# A nanobody against a helical face of a bacterial GNAT acetyltransferase

A glutamate, set among the leucine, isoleucine and methionine side chains of one helix, was the most distinctive residue of the site examined here. The target, a bacterial acetyltransferase of the GNAT family, presented it alongside a neighbouring helical stretch and a connecting loop. The binder was a nanobody of 121 residues.

Target sequence: MKIRPFQLPDQKSVVDLWIKCGLVVSHNNPILDIERKMMVNPEWFLVGEIDGDVIATCMAGFEGHRGWINYLAVRPDLQGHGFGKMIMERVEVMLKAVGCPKINLQIRSTNQIVISFYESLGYRQDPVVSMGKRLIPDNPCPDEQGGAPEPLASV

Starting nanobody sequence: EVQLVESGGRLVRTGGSLRLSCAASGDTDSIFSMGWFRQAPGKEREVVAEIGSRGGITWHADFVKGRFTISRDNAKNTVYLQMNSLKPEDTAVYYCAAYSLRNYEYGALHWGQGTQVTVSS

A model of the two together, with the target as the first chain:
Amino acid sequence: MKIRPFQLPDQKSVVDLWIKCGLVVSHNNPILDIERKMMVNPEWFLVGEIDGDVIATCMAGFEGHRGWINYLAVRPDLQGHGFGKMIMERVEVMLKAVGCPKINLQIRSTNQIVISFYESLGYRQDPVVSMGKRLIPDNPCPDEQGGAPEPLASV
Amino acid sequence: EVQLVESGGRLVRTGGSLRLSCAASGDTDSIFSMGWFRQAPGKEREVVAEIGSRGGITWHADFVKGRFTISRDNAKNTVYLQMNSLKPEDTAVYYCAAYSLRNYEYGALHWGQGTQVTVSS
């Protein structure tokens, strides 16, 4: 698998991949997420490809204190083959190179598959409460008020 | 439905310049990127340049960097390709394309009819 920065021609394939992985829900707009990320360290928005086909993504960030992972995805028919590990290892090297001391991420509490994946990479659950507040709604959705969990990875 | 109408393709000399236009109509609110592709005789269609829904994000293929510039006029739903320093290898049918997404269904790629660009030596 070749790992490289996202480029705009990848956008259709990436959005289709995220839909297949169940990472697009009514309260998030993947187009706006991509456009916002392209304005903030786009070199850390990675795609994994095989023979020109996008099969994996990872949206990584460093806000000056902690690294963050969003949109970790592997194409469903290729899950469980180490591709998620490969792209995460690249992200860890990149973030470490800029002095990032720790990576944080969020997992739905019921998603044991993703929890076990990150544990196999040396991540541990922190004894903290996660809190969120919606500042700008992406889509008009009457049920979308702060605190709603988001799908965060599919591996 | 999304409809794309290209214009501006013609015969130009090597080193010349040309501007292509693509007007989008119909369900334009569902469009989140537009671009230009080209197909030379006997070759596969290849991406030349793309522009995001808000016009702030652009991409150009390496073989046209520094020579071609994609832009858009959001008020007219029109995308342009400014082509400078044209070479004979730029001779192709140029297609406008739009990627649309509605209700988080799988995206659809829409094509224009194509416009012929011919660069003479």

All structures and effects described here were computed, and none was confirmed by experiment. Residues were numbered sequentially along each chain, without an antibody numbering scheme. Each variant was compared with the parent sequence, meaning the best design up to that point.

In the starting model, the glutamate, target Glu35, formed a salt bridge with Arg54 and hydrogen bonds with Ser53, both in the binder's CDR2 loop. Glu50 and Trp59 of the same loop lay against target Leu8 and Pro9. CDR1 met the target through Phe32, while the tyrosines of CDR3 reached target residues from Lys12 to Val24.

## Contacts with the target's helices

In the presence of Y99F, predicted binding appeared diminished. Binder Tyr99, in CDR3, had rested against target Lys12, and phenylalanine kept the ring while removing only the hydroxyl. The variant could not be placed reliably on the target, so no new contacts could be assigned. The hydroxyl may have suited the polar surroundings of the lysine, although no hydrogen bond had been identified for it.

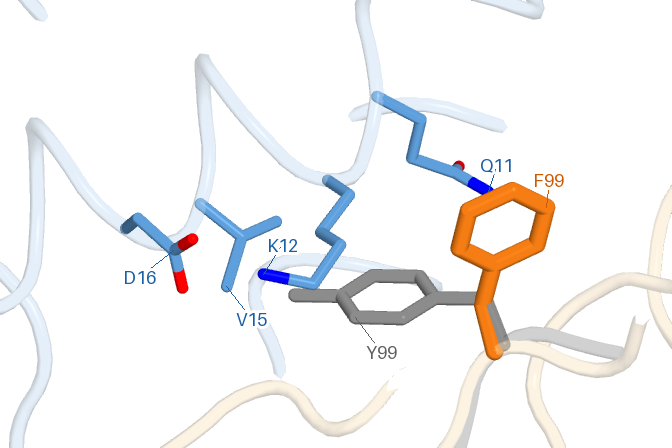
Y99F is shown with the old side chain in gray, the new one in orange, and target Gln11, Lys12, Val15 and Asp16 in blue. Here and below, any dashes link polar atoms that lie close in one sampled model; the text follows the consensus of the predictions, so the two can differ.

In the R54F variant, the modelled association with the target was weaker than in the parent sequence. Binder Arg54 had both lain against target Glu35 and paired with its charge, whereas the phenylalanine variant had no dependable binding geometry. A rigid aromatic ring may have fitted poorly beside the carboxylate, so the loss could not simply be attributed to the missing charge.

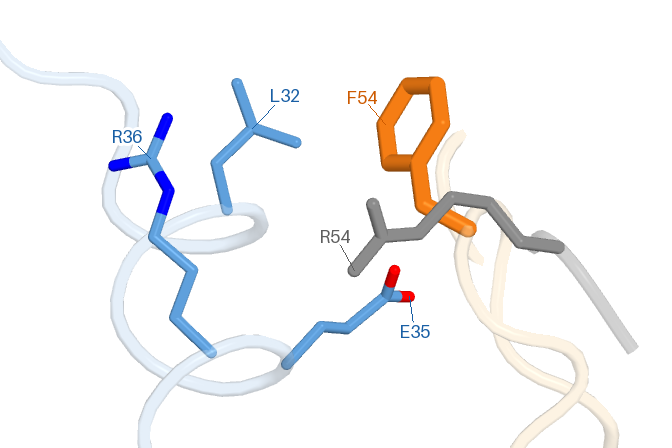
R54F is shown beside target Leu32, Glu35 and Arg36.

The computed effect of Y99E on binding was negative. A glutamate might in principle have paired with target Lys12, but no convincing complex emerged. Together with Y99F, this suggested that binder position 99 benefited from the whole tyrosine, with a ring to support the lysine's hydrocarbon chain and an uncharged polar tip.

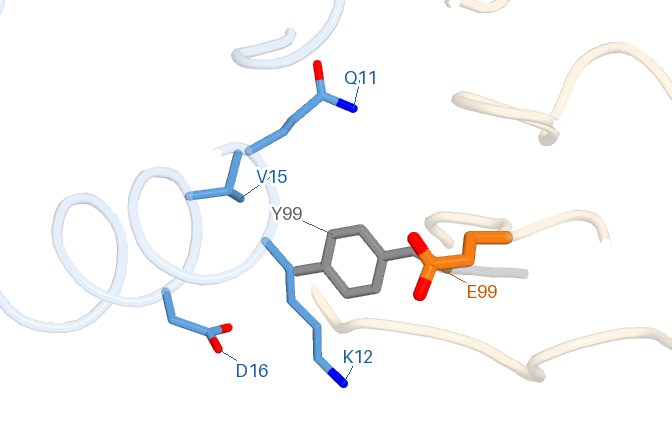
Y99E is shown with target Gln11, Lys12, Val15 and Asp16.

Following F32I, the nanobody was predicted to bind more weakly. Binder Phe32 had touched target Gln11 and Ile31, and the placement of the isoleucine variant was uncertain. Isoleucine is also hydrophobic, but it branches next to the backbone, a shape that this part of CDR1 may have accommodated badly.

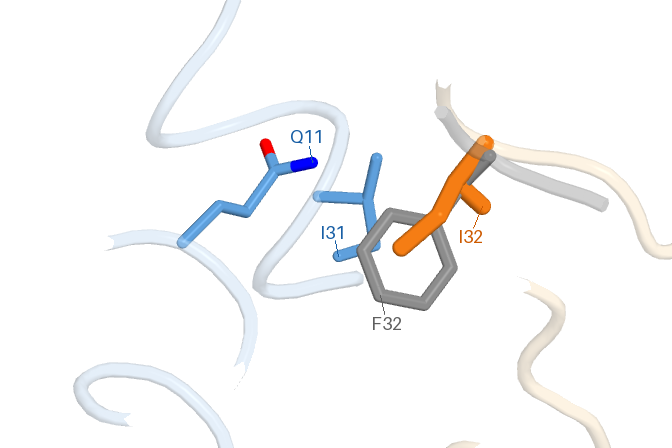
F32I is shown next to target Gln11 and Ile31.

The combination of F32A, G52R and E105G was read from the prediction as a probable loss in affinity. Besides removing the CDR1 ring, it replaced binder Gly52, which had only grazed target Leu8 and Glu35, and binder Glu105, which had grazed target Ile19. No reliable arrangement was obtained. Crowding by the arginine or added flexibility in CDR3 could have contributed, but the three substitutions could not be separated.

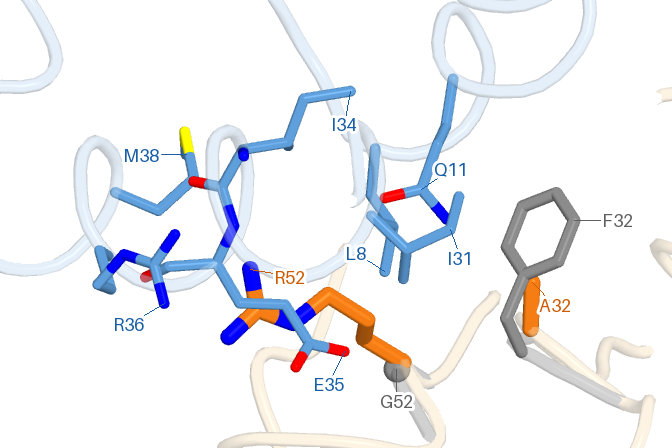
G52R and F32A are overlaid on the parent's pose, near target Leu8, Gln11, Ile31, Glu35 and Met38.

The complex with the variant carrying S33R, E50R and G107A was predicted to be less tight than that of the parent sequence. Binder Ser33 had lain at the edge of target Gln11, binder Glu50 had covered target Leu8 and Pro9, and binder Gly107 had made a backbone hydrogen bond to target Asp16. The variant's contacts were unresolved. Two long arginines may have crowded the interface, or alanine may have constrained the CDR3 backbone. The starting design remained the parent sequence.

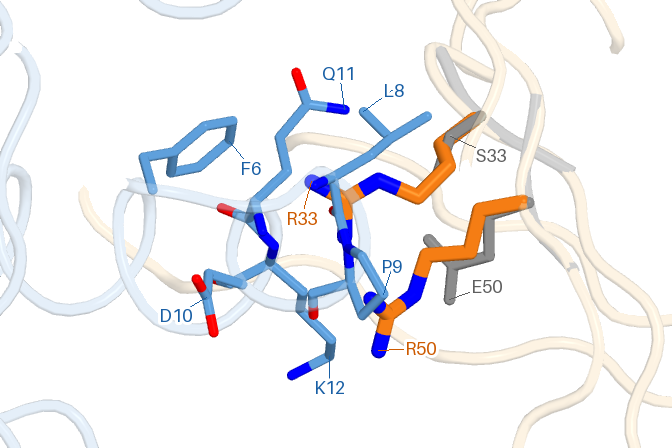
S33R and E50R are overlaid on the parent's pose, beside target Leu8, Pro9, Asp10 and Gln11.

## The hydrophobic surface between the helices

In the presence of G52L, G55S and L101Y, predicted binding appeared greatly enhanced. In CDR2, Leu52 packed against target Leu8 and Glu35, which glycine had hardly reached, and Ser55 brushed target Met39. In CDR3, Tyr101 settled onto target Val15, Pro30 and Ile31, where leucine had made only marginal contact.

Elsewhere, binder Ser33 gained a hydrogen bond to target Gln11, framework Val47 met target Pro9, and binder Arg54 reached target Leu32. Binder Phe32 lost its contact with target Gln11, and binder Ser53 its hydrogen bonds to target Glu35. Fuller coverage of nonpolar surface plausibly outweighed these losses, though no single substitution could be credited. All three were carried into the new parent sequence.

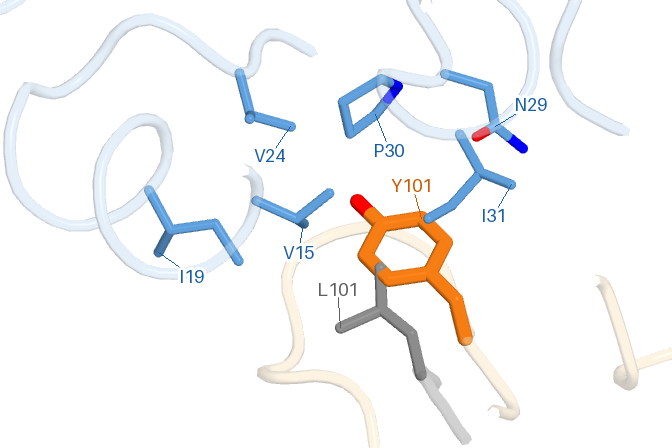
L101Y is shown among target Val15, Ile19, Val24, Asn29, Pro30 and Ile31.

In the variant combining I57L, Y101E and N103P, the modelled association was far weaker than in the parent sequence. Binder Ile57 had contacted target Met38, and binder Asn103 had mainly skirted the target loop around Val24 to Ser26. With no trustworthy model of the new complex, the cause could only be inferred. Replacing binder Tyr101 would have brought a charge to the nonpolar patch of target Val15, Pro30 and Ile31, while proline could have distorted CDR3.

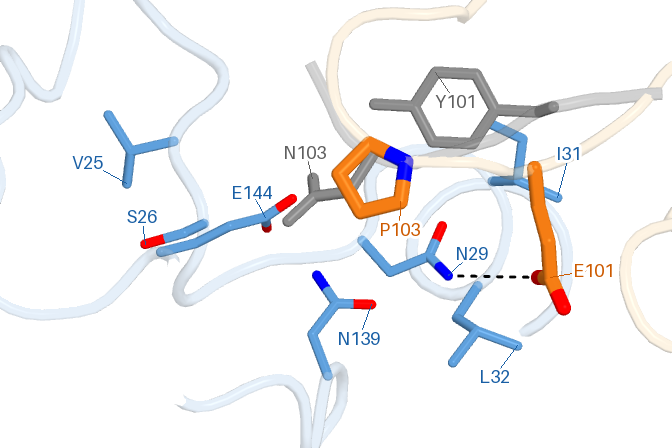
Y101E and N103P are shown with target Val25, Ser26, Asn29, Ile31 and Leu32.

## CDR2 and the helix bearing Glu35

The computed effect of R54I on binding was positive. In this parent, binder Arg54 had lain against target Leu32 and Glu35, without the salt bridge of the starting model. Isoleucine gave up the leucine contact, stayed against the glutamate and added a backbone hydrogen bond to it. Binder Ser55 also began to bond to target Glu35 through both backbone and side chain. A compact aliphatic residue, unlike the phenylalanine tried in the earlier background, may have let the loop close around the carboxylate. R54I was retained.

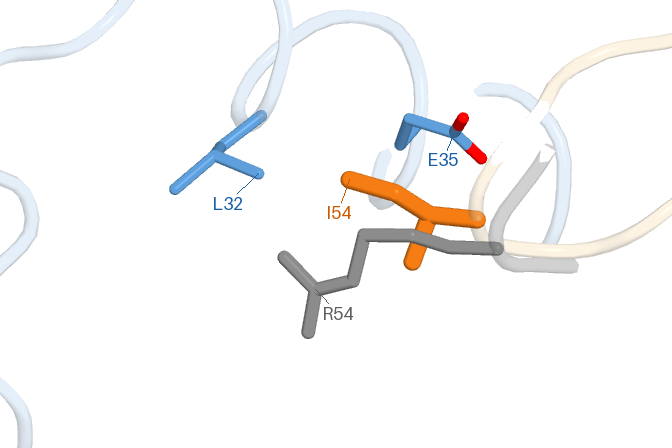
R54I is shown beside target Leu32 and Glu35.

Following I57F, the nanobody was expected to bind more weakly. Binder Ile57 had rested on target Met38, and phenylalanine kept that contact while also reaching target Leu8. The contacts therefore did not explain the decline, and isoleucine was kept.

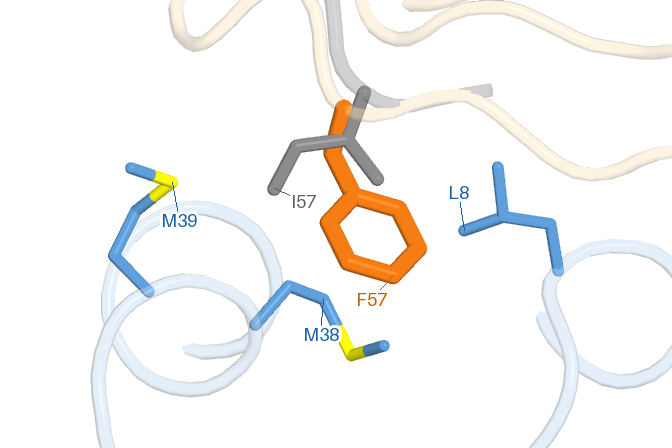
I57F is shown with target Leu8, Met38 and Met39.

For I51W, the prediction pointed to a large loss in affinity. Binder Ile51 had made only glancing contact with target Leu8, and the tryptophan variant found no well-defined position on the target. This residue commonly faces into the nanobody fold, so a bulky indole may have disturbed the support beneath CDR2.

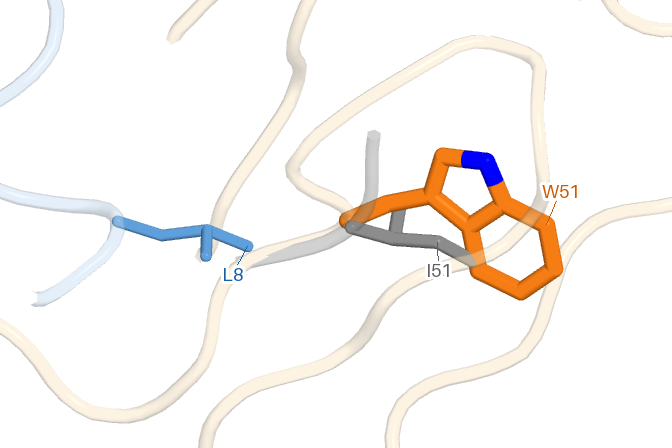
I51W is overlaid on the parent's pose, near target Leu8.

## Side chains across the three loops

The complex with the F32A variant was predicted to be much tighter than that of the parent sequence. Alanine preserved the CDR1 contact with target Ile31. Binder Ser53 regained a backbone hydrogen bond to target Glu35, while binder Gly107 lost one that it had made to target Lys12 in the parent. Removing the ring may have let CDR1 and CDR2 seat more closely, a relief that the branched isoleucine, tried in the starting background, may not have offered.

F32A was carried forward. Its earlier appearance with G52R and E105G had been unfavourable, which illustrated how companion substitutions or a different parent could change the apparent value of a residue.

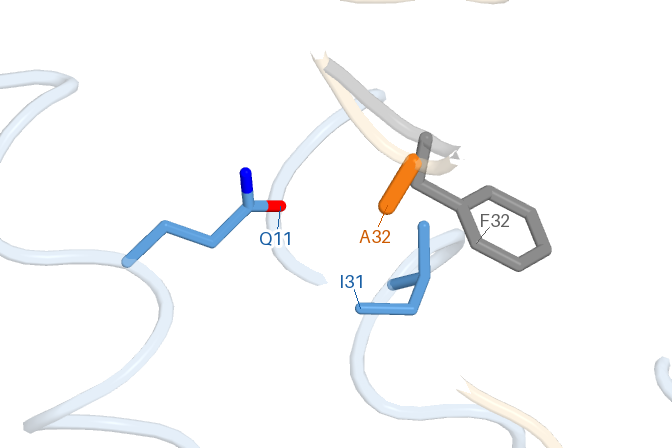
F32A is shown next to target Gln11 and Ile31.

In the presence of Y99E, Y106S and L109D, predicted binding appeared greatly diminished. Binder Tyr99 had by then covered target Gln11, Lys12 and Ile31, with binder Leu109 also against the lysine, while binder Tyr106 had spanned target Asp16, Ile19 and Lys20. No credible bound arrangement remained. Exchanging these large CDR3 side chains for smaller polar or acidic ones probably stripped away packing surface, though their individual shares were unknown.

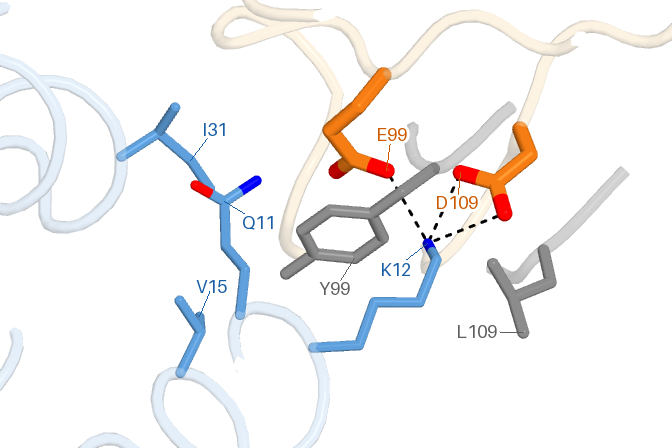
Y99E and L109D are shown with target Gln11, Lys12, Val15 and Ile31.

In the L52Y variant, the modelled association was far weaker than in the parent sequence. Binder Leu52 had nestled among target Leu8, Glu35 and Met38, and the tyrosine variant could not be positioned with any certainty. The space seemed limited: glycine had left it largely empty and leucine had occupied it, whereas tyrosine, and perhaps the earlier arginine, probably exceeded it.

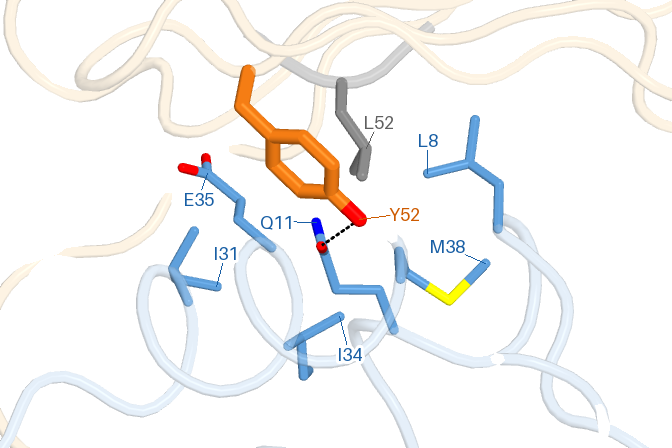
L52Y is shown among target Leu8, Gln11, Ile31, Ile34, Glu35 and Met38.

The computed effect of Y106H on binding was essentially neutral. Histidine maintained the tyrosine's contacts with target Asp16, Ile19 and Lys20 and added a hydrogen bond to the aspartate. That bond may have done little more than replace interactions with water or compensate for the smaller ring. The parent sequence kept Tyr106.

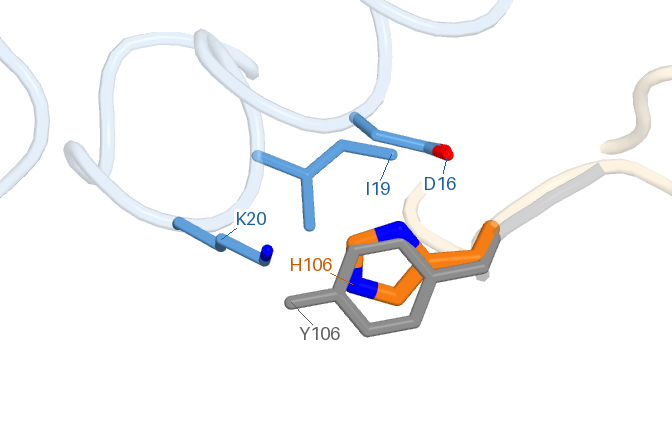
Y106H is shown beside target Asp16, Ile19 and Lys20.

## The interface as a whole

The best design carried F32A, G52L, R54I, G55S and L101Y. Its interface was modelled with confidence, and its predicted binding was far better than that of the starting design.

Final nanobody sequence: EVQLVESGGRLVRTGGSLRLSCAASGDTDSIASMGWFRQAPGKEREVVAEILSISGITWHADFVKGRFTISRDNAKNTVYLQMNSLKPEDTAVYYCAAYSYRNYEYGALHWGQGTQVTVSS

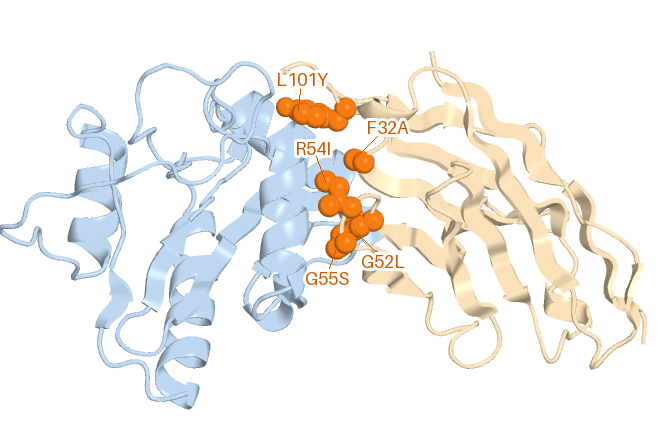
The whole final complex is shown with the target in pale blue, the binder in pale orange, and the side chains that differ from the start as orange spheres.

The predictions favored a binder that held target Glu35 through backbone hydrogen bonds from CDR2 positions 53 to 55 and the hydroxyl of Ser55, with no need for an opposing charge. Aliphatic side chains suited binder positions 52, 54 and 57, and the small alanine suited position 32, opposite target Ile31. Binder Glu50 and Trp59 covered target Leu8 and Pro9, while binder Ser33 bonded to target Gln11.

In CDR3, the predictions favored rings: tyrosine at 99 against target Lys12, tyrosine at 101 over target Val15, Pro30 and Ile31, and tyrosine or histidine at 106 beside target Asp16, Ile19 and Lys20. Binder Tyr104 and Leu109 completed this surface, although neither was tested alone. The changes to avoid were aromatic side chains at binder positions 51, 52, 54 and 57, the loss of Tyr99 and, on the weaker evidence of combined substitutions, new charges on the packing surfaces.